# Nanobody mutations against a MoaD/ThiS family protein

The target was a MoaD/ThiS family protein from a Deltaproteobacteria bacterium.

Target sequence: MTSRKKRLSLRYVGHIAFLTGKSREAVELDETEDISDLIARLDERYPGLKDLFMPKGGVFNSRTGILVRRAGQPTFSVIDEGERVEDGDIITLW

Starting nanobody, numbered sequentially along its chain: QVQLVESGGGLVQAGGSLRLSCAASESISSFDFMGWFRQAPGPEREFVATIAWSDGETYYRNSVKGRFTISRDNAKNTVYLQMNNMKPEDTAVYYCAAARQLSGNPDDFKTYWGQGTQVTVSS

In silico complex, binder last:
């Protein structure tokens, strides 16, 4: 049946902008999807992208970062691949 | 008009080495980024290596780290991809790409592509 969707606004900076060929993009995720699901979807579109966030050994912490701007909160960095996302989040990948 | 011309592709045995060159028709200092992408039959084009002009920072796809090296020679307007310890899964058409931000529109990132060069790694 129809699942609820979260609409995210992505901003691509630096090498990520080069890899995607874009500076911004809108993406929809299902209600239960998290940051790791977002990265997986992006890697399907831009093969190799997830390697910048998950270097060899599976450690999420990489030289590139993920910043979340969420209404009513200070901007924060994602350090856990299971980090939740919320409808309306602005996510910067750098 | 910006032209990127790849060379150095060919057939190599597994474990061997190959160096790709990408000659630009203008100074490579005019680009914010340059890099290499590849496309094998079936899969989409995938990133291999990138280099930033401003600080020389490089990134590599995990499957090539430690084996491939991107570098540049400003005097020759050329970017290189040194490929060592090659594997059959490296077989692909390799594309050089260069990008710069267009004046007057911070959302416009203009990417230029070469024609591609075939690399085939035999087992």
């Amino acid at each position: 049946m129809t699942s609820r969707k979260k609409r995210l606004s992505l901003r691509y900076v630096g090498h990520i902008a080069f890899l995607t060929g874009k500076s911004r993009e809108a993406v929809e995720l299902d209600e239960t999807e998290d940051i790791s699901d977002l990265i997986a979807r992006l890697d399907e579109r831009y093969p190799g992208l997830k390697d910048l966030f998950m270097p060899k050994g599976g450690v999420f912490n990489s030289r590139t970062g993920i910043l979340v701007r969420r209404a009513g909160q200070p901007t924060f960095s994602v350090i856990d691949e299971g980090e939740r996302v919320e409808d309306g989040d602005i996510i910067t990948l750098w | 008009q910006v032209q990127l011309v790849e060379s150095g592709g060919g057939l190599v045995q597994a474990g061997g080495s190959l160096r790709l060159s990408c000659a630009a028709s203008e100074s490579i200092s005019s680009f914010d980024f340059m890099g290499w992408f590849r496309q094998a039959p079936g899969p989409e084009r995938e990133f291999v290596a990138t280099i930033a002009w401003s600080d020389g920072e490089t990134y590599y796809r995990n499957s090539v780290k430690g084996r491939f090296t991107i570098s540049r020679d400003n005097a020759k307007n050329t970017v290189y991809l040194q490929m060592n310890n090659m594997k059959p899964e490296d077989t692909a058409v390799y594309y050089c790409a260069a990008a710069r931000q267009l004046s007057g529109n911070p959302d416009d990132f203009k990417t230029y592509w070469g024609q591609g060069t075939q690399v085939t790694v035999s087992s």

All structures and binding outcomes here were predicted by computation, not measured.

## CDR contacts around target His15 and Phe18

The first mutant, Gly35Lys/Tyr59Val, was much less likely to bind than the starting nanobody, by the model. No reliable pose emerged, so its contacts could not be read. Originally, Gly35 in CDR1 had grazed target Phe18, while Tyr59 in CDR2 lay against target His15, Arg63 and Thr64. A long, charged lysine may not fit where glycine did, and valine lacks tyrosine's reach, but either could have been responsible.

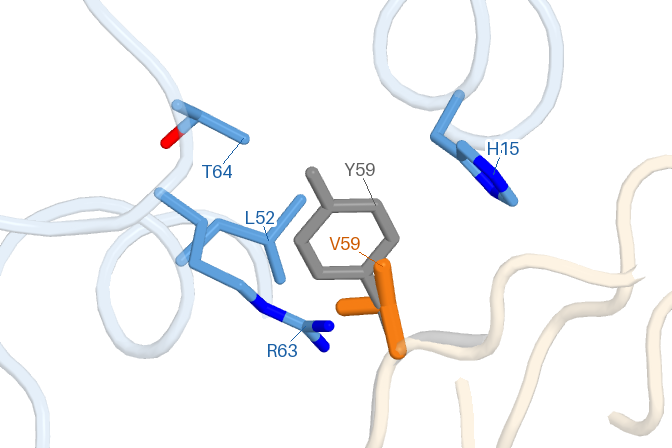
Tyr59Val laid onto the earlier pose near target His15, Leu52, Arg63 and Thr64, with the old side chain gray, the new one orange and target residues blue. Throughout, dashed lines are the polar contacts of just the one model drawn; the discussion ignores those that don't recur across predictions.

Phe33Leu/Ala97Asn also made binding far less likely in the model, which could not place the mutant with confidence. Phe33 in CDR1 had covered target Gly14, His15 and Phe18, and Ala97 in CDR3 had rested against Phe18. Pressing a polar amide against that ring could be costly, as could shrinking residue 33. The starting nanobody was kept.

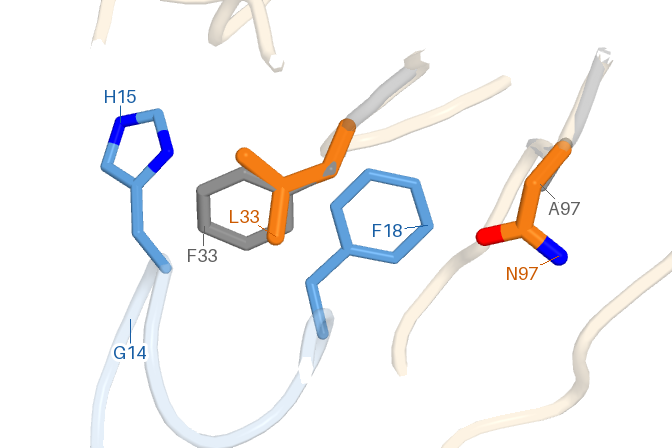
Phe33Leu/Ala97Asn laid onto the earlier pose beside target Gly14, His15 and Phe18.

With Phe33Asn/Thr50Ile, the model judged the nanobody more likely to bind, and this became the best design so far. Asn33 still touched target His15 and Phe18 but missed Gly14. In CDR2, Ile50 replaced threonine's hydrogen bond to His15 with nonpolar contact and stayed against Phe18. Elsewhere, binder Tyr59 left target Arg63 and Thr64, and binder Phe109 shifted from Phe18 toward the target's Gly21–Ser23 loop. Better burial of the two target rings by isoleucine is plausible, although neither mutation was tested alone.

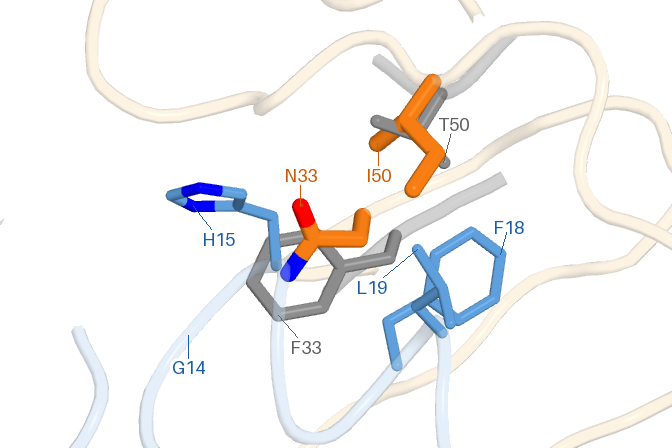
Phe33Asn/Thr50Ile with target Gly14, His15, Phe18 and Leu19.

## CDR3 and the target surface from Ala17 to Arg24

Ala98Glu/Phe109Tyr, both in CDR3, was predicted to be much less likely to bind than the best design so far. Glu98, like the alanine, only brushed target Phe18. Tyr109 kept contact with target Ala17 but left Gly21, Lys22 and Ser23, instead meeting Phe18 and hydrogen-bonding to its backbone. The binder's framework also lost contacts with target Leu19 and Pro47. One new hydrogen bond apparently could not offset these losses, or the charge introduced at position 98.

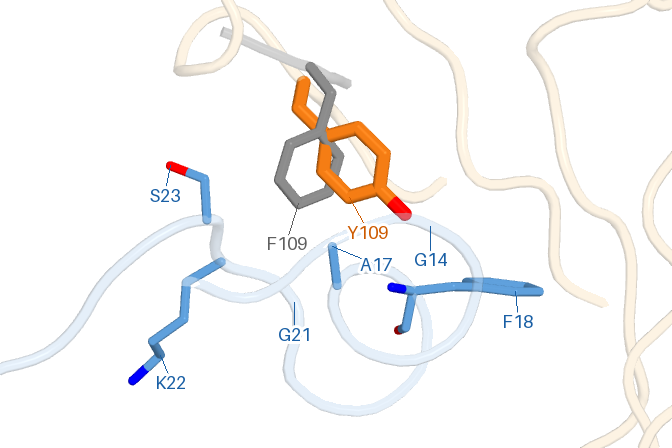
Phe109Tyr with target Ala17, Phe18 and Gly21 to Ser23.

The modelled chance of binding also fell steeply for Ala98Leu/Asp107Glu, which had no dependable pose. Ala98 had scarcely met target Phe18, while Asp107 in CDR3 had formed a salt bridge with target Arg24. Glutamate preserves that negative charge, so crowding by the larger leucine seemed the likelier problem.

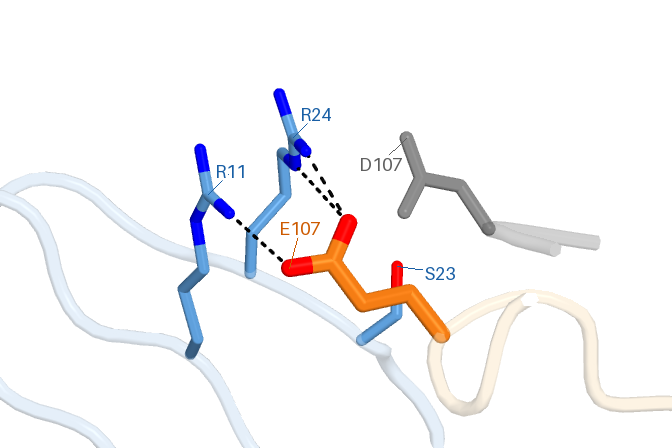
Asp107Glu with target Arg11, Ser23 and Arg24.

## Contacts with target Phe18, Arg24 and Arg63

Asn33Ser/Glu57Leu was less likely to bind, according to the model. The shorter Ser33 kept target Phe18 but lost His15. In CDR2, Leu57 lay against target Arg63 but, being uncharged, could not keep glutamate's salt bridge. Binder Phe109 also swung from the target's Gly21–Ser23 loop back to Phe18. Any of these changes might have contributed.

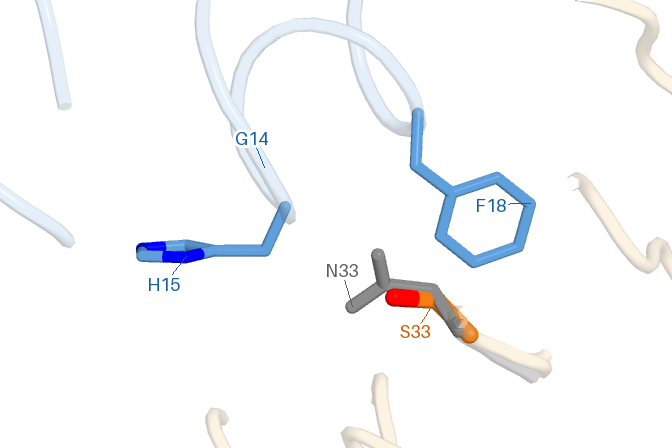
Asn33Ser with target Gly14, His15 and Phe18.

The model rated Ala99Phe/Thr111Ile more likely to bind, making it the best design so far. Both mutations enlarged nonpolar surfaces in CDR3. Ala99 had contacted only target Phe18, whereas Phe99 also reached Ala17, which binder Phe109 gave up. Ile111 settled against Phe18, which threonine had merely skimmed. Together they probably shielded more of this hydrophobic piece of target helix from water.

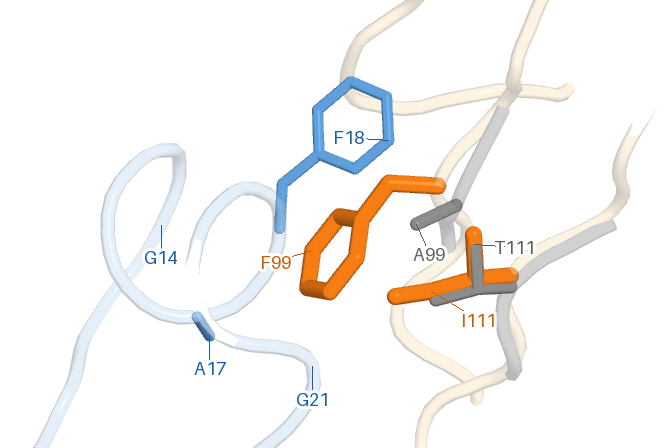
Ala99Phe/Thr111Ile with target Gly14, Ala17, Phe18 and Gly21.

Phe99Leu/Asp107Gly left the new design far less likely to bind, by the model. Leu99 held target Phe18 but fell short of Ala17, which binder Phe109 picked up again. With no side chain, Gly107 lost both the hydrogen bond to target Ser23 and the salt bridge to Arg24. Nonpolar cover and charge pairing had thus been reduced together.

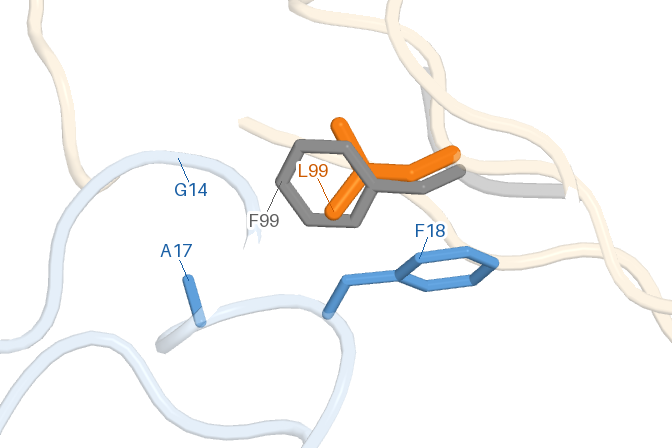
Phe99Leu with target Gly14, Ala17 and Phe18.

For Pro106Lys/Asp107Ser, predicted binding was again much less likely. Pro106 in CDR3 had only glanced off target Ser23, and Lys106 made a new contact with target Val13. Ser107 kept neither of aspartate's bonds to target Ser23 and Arg24. Losing the acid was a plausible cause, though removing proline may also have loosened the loop, and lysine added positive charge near a basic stretch of the target.

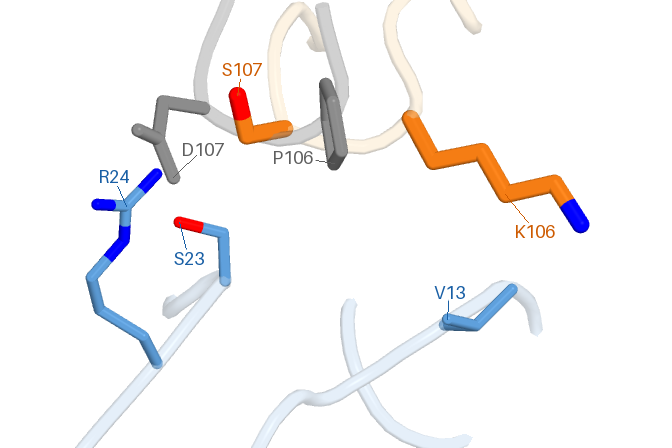
Pro106Lys/Asp107Ser with target Val13, Ser23 and Arg24.

Asn33Val/Thr58Met lowered the modelled likelihood of binding. Val33 touched target His15 and Phe18, where asparagine had by now touched only Phe18. In CDR2, Met58 lost threonine's faint contact with target Arg63. Binder Arg61 gained a salt bridge to target Asp51, but framework Phe37 lost target Leu19, and framework Phe47 lost its backbone hydrogen bond to target Pro47. With gains and losses mixed, the contacts did not clearly explain the result.

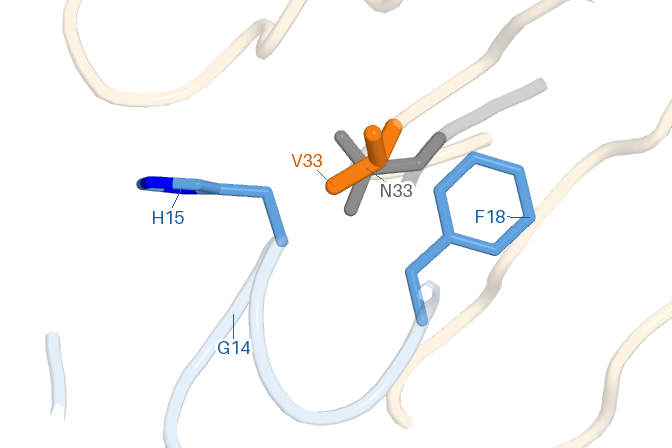
Asn33Val with target Gly14, His15 and Phe18.

Glu57Val/Asp107Asn came out less likely to bind in the model. Val57 still touched target Arg63, and Asn107 still hydrogen-bonded to target Ser23, but the salt bridges to Arg63 and Arg24 were gone. Binder Ile50 also lost target His15, and new contacts with target Gly14, Ala17 and Pro47 did not compensate. Asparagine has nearly aspartate's shape, which suggested that charge mattered at one or both positions.

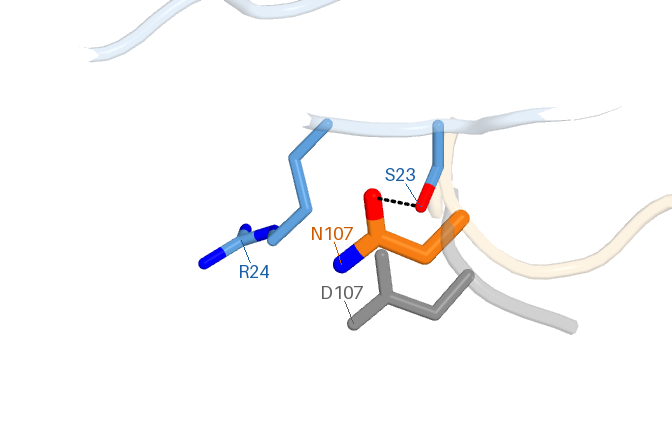
Asp107Asn with target Ser23 and Arg24.

By the model's estimate, Asn33Arg/Phe109Val was less likely to bind. The long Arg33 spanned target Gly14, His15 and Phe18, but Val109 retained only Lys22 of the target loop that phenylalanine had covered. Binder Ile111 reached target Gly21, and Asp107 added a backbone hydrogen bond to target Ser23. The smaller residue 109, or a positive charge beside the target's rings, may have outweighed those gains.

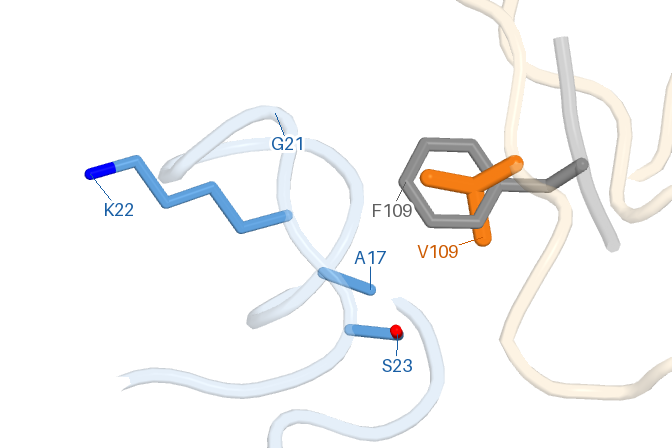
Phe109Val with target Ala17, Gly21, Lys22 and Ser23.

Glu57Ser/Phe99Leu was likewise predicted less likely to bind. Ser57 lost the salt bridge to target Arg63 and made no lasting contact, while Leu99 again missed target Ala17. The same leucine had fared worse when paired with Asp107Gly in the same parent, suggesting that the acid at 107 mattered more than the one at 57.

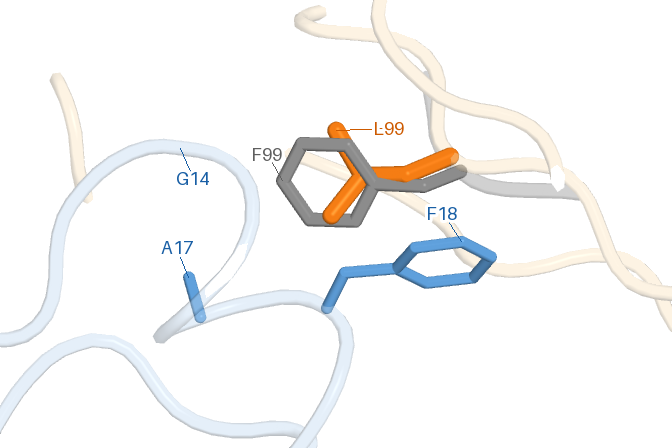
Phe99Leu with target Gly14, Ala17 and Phe18.

## Aromatic side chains along the target's His15–Leu19 helix

Asn33Tyr/Trp53Leu was more likely to bind, by the model, and took over as the best design so far. Asn33 had touched only target Phe18. Tyr33 covered Gly14, His15 and Phe18, as the original phenylalanine had, and added a hydrogen bond to the His15 backbone. Residue 53 in CDR2 had no persistent target contact before or after. The contacts therefore pointed to tyrosine, though an indirect effect of Leu53 could not be excluded.

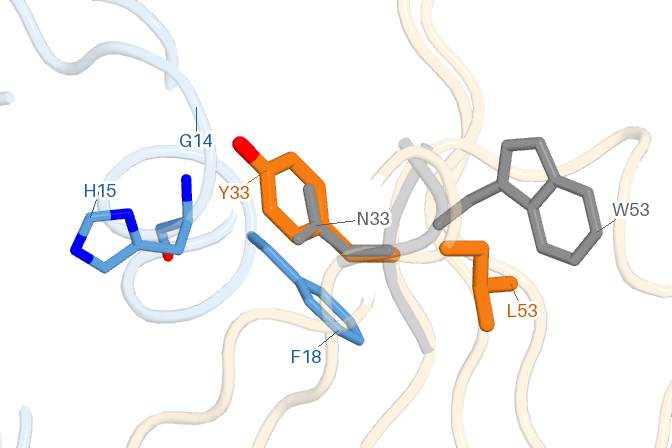
Asn33Tyr/Trp53Leu with target Gly14, His15 and Phe18.

Against this design, Gly35Lys/Phe99Tyr was judged far less likely to bind, and the model found no trustworthy pose. Gly35 had lain at the edge of target Phe18, and Phe99 against Ala17 and Phe18. Both mutants carrying Lys35 had now lacked a reliable pose, hinting that this site had no room for lysine. Tyrosine's own effect at 99 remained unknown.

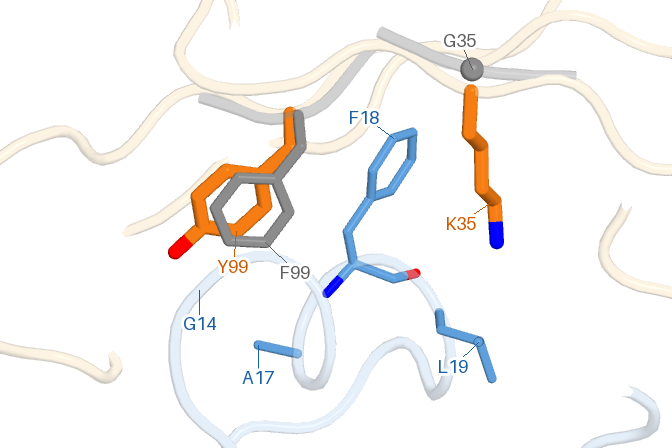
Gly35Lys/Phe99Tyr laid onto the earlier pose near target Gly14, Ala17, Phe18 and Leu19.

Phe99Leu/Asp107Gly, now in the Tyr33 background, made binding less likely in the model, though by a smaller margin than before. Leu99 again lost target Ala17, and Gly107 lost the bonds to target Ser23 and Arg24. Binder Ile50 left target His15, while binder Arg61 and Phe109 gained target Pro47 and Ala17, respectively. Tyr33 may have cushioned the loss.

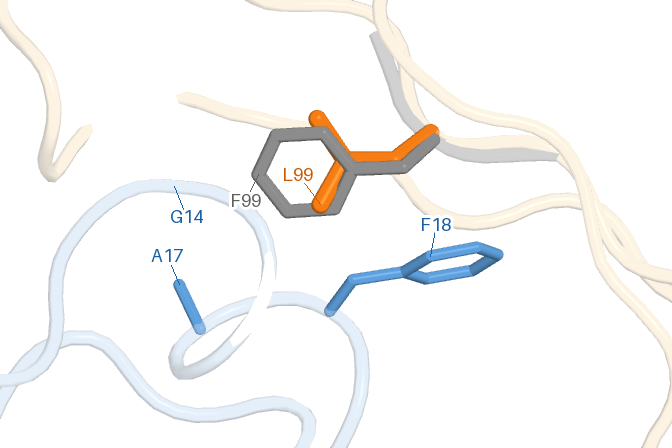
Phe99Leu with target Gly14, Ala17 and Phe18.

The model found Tyr33Asn/Phe99Asn less likely to bind. Both asparagines touched only target Phe18, giving up Gly14, Ala17, His15 and the hydrogen bond to the His15 backbone. Binder Ile50 lost His15 too. Small polar amides presumably covered this surface less well than the rings had.

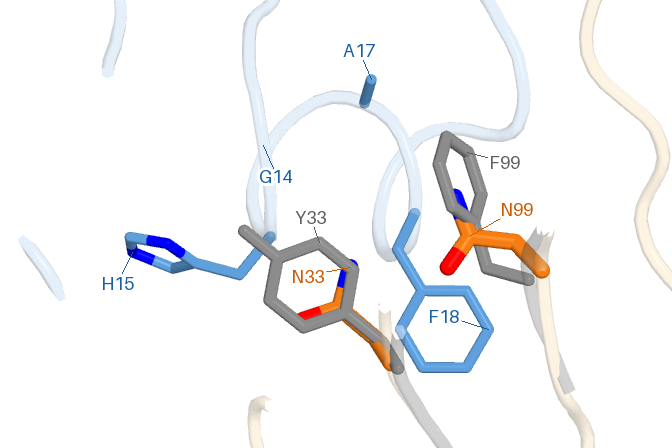
Tyr33Asn/Phe99Asn with target Gly14, His15, Ala17 and Phe18.

## The interface near target Arg63 and Arg24

Tyr59Phe/Asp107Glu was about as likely to bind as the best design so far, by the model, and was not carried forward. Phe59 kept target His15 and Leu52 and added Arg63, so tyrosine's hydroxyl seemed dispensable. Glu107 exchanged the hydrogen bond to target Ser23 for simple contact but preserved the Arg24 salt bridge, and binder Phe109 regained target Ala17. This tolerance of glutamate supported blaming Leu98 for the earlier Ala98Leu/Asp107Glu result.

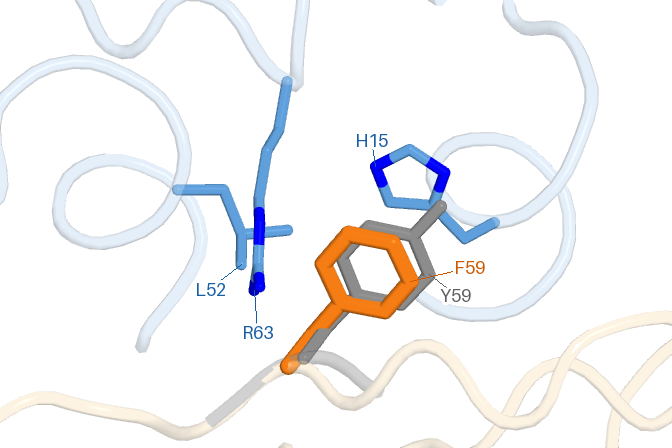
Tyr59Phe with target His15, Leu52 and Arg63.

With Asp107His/Phe109Gln, the predicted chance of binding dropped. His107 lay against target Arg24 and hydrogen-bonded to it, but lost the salt bridge and the bond to Ser23. Gln109 touched only target Ser23, leaving Gly21 and Lys22, and binder Ile50 lost target His15. These polar replacements apparently could not stand in for an acid and a broad ring.

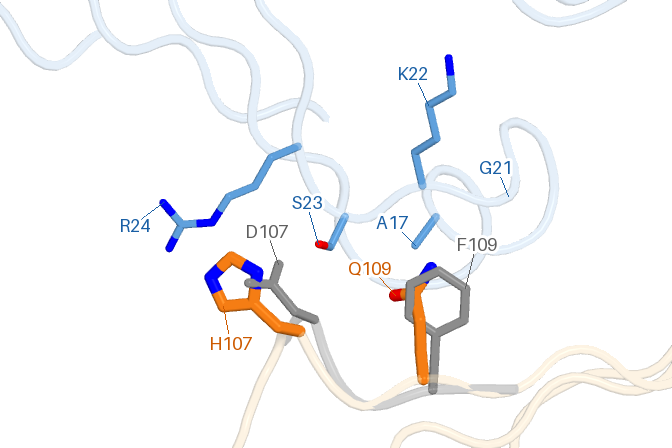
Asp107His/Phe109Gln with target Ala17 and Gly21 to Arg24.

## The whole interface

The best design overall carried Phe33Tyr/Thr50Ile/Trp53Leu/Ala99Phe/Thr111Ile. By the model, it was far more likely to bind than the starting nanobody, and its interface was predicted with confidence.

Final sequence: QVQLVESGGGLVQAGGSLRLSCAASESISSFDYMGWFRQAPGPEREFVAIIALSDGETYYRNSVKGRFTISRDNAKNTVYLQMNNMKPEDTAVYYCAAFRQLSGNPDDFKIYWGQGTQVTVSS

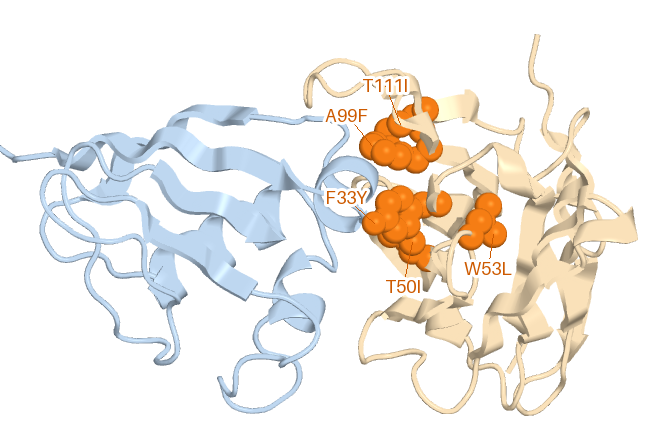
The final complex, with the target pale blue, the binder pale orange and side chains that differ from the start as orange spheres.

Because mutations came in pairs, the preferences of single positions remain inferences. The predictions favored enclosing target Phe18 and its neighbors with aromatic and nonpolar binder side chains: Tyr33, Ile50, Phe99 and Ile111, alongside the original Phe37 and Ala97. Tyrosine suited position 33, where it could both cover target His15 and hydrogen-bond to its backbone.

Around this core, the predictions favored an acid at binder position 107, aspartate or glutamate, for target Arg24, and less strongly Glu57 for target Arg63. They also favored Phe109 over the target's Gly21–Ser23 loop and either tyrosine or phenylalanine at 59, against target His15 and Leu52. The binder's framework supplied further contacts that were never tested by mutation: Glu44 and Glu46 with target Pro47, Phe47 with target Leu19, Gly48 and Leu52, and Asn62 with target Asp51 and Pro55.

The changes to avoid, on these predictions, were enlarging the binder's small Gly35, Ala97 or Ala98, removing the negative charge at 57 or 107, and replacing the rings at 59, 99 or 109 with nonaromatic side chains.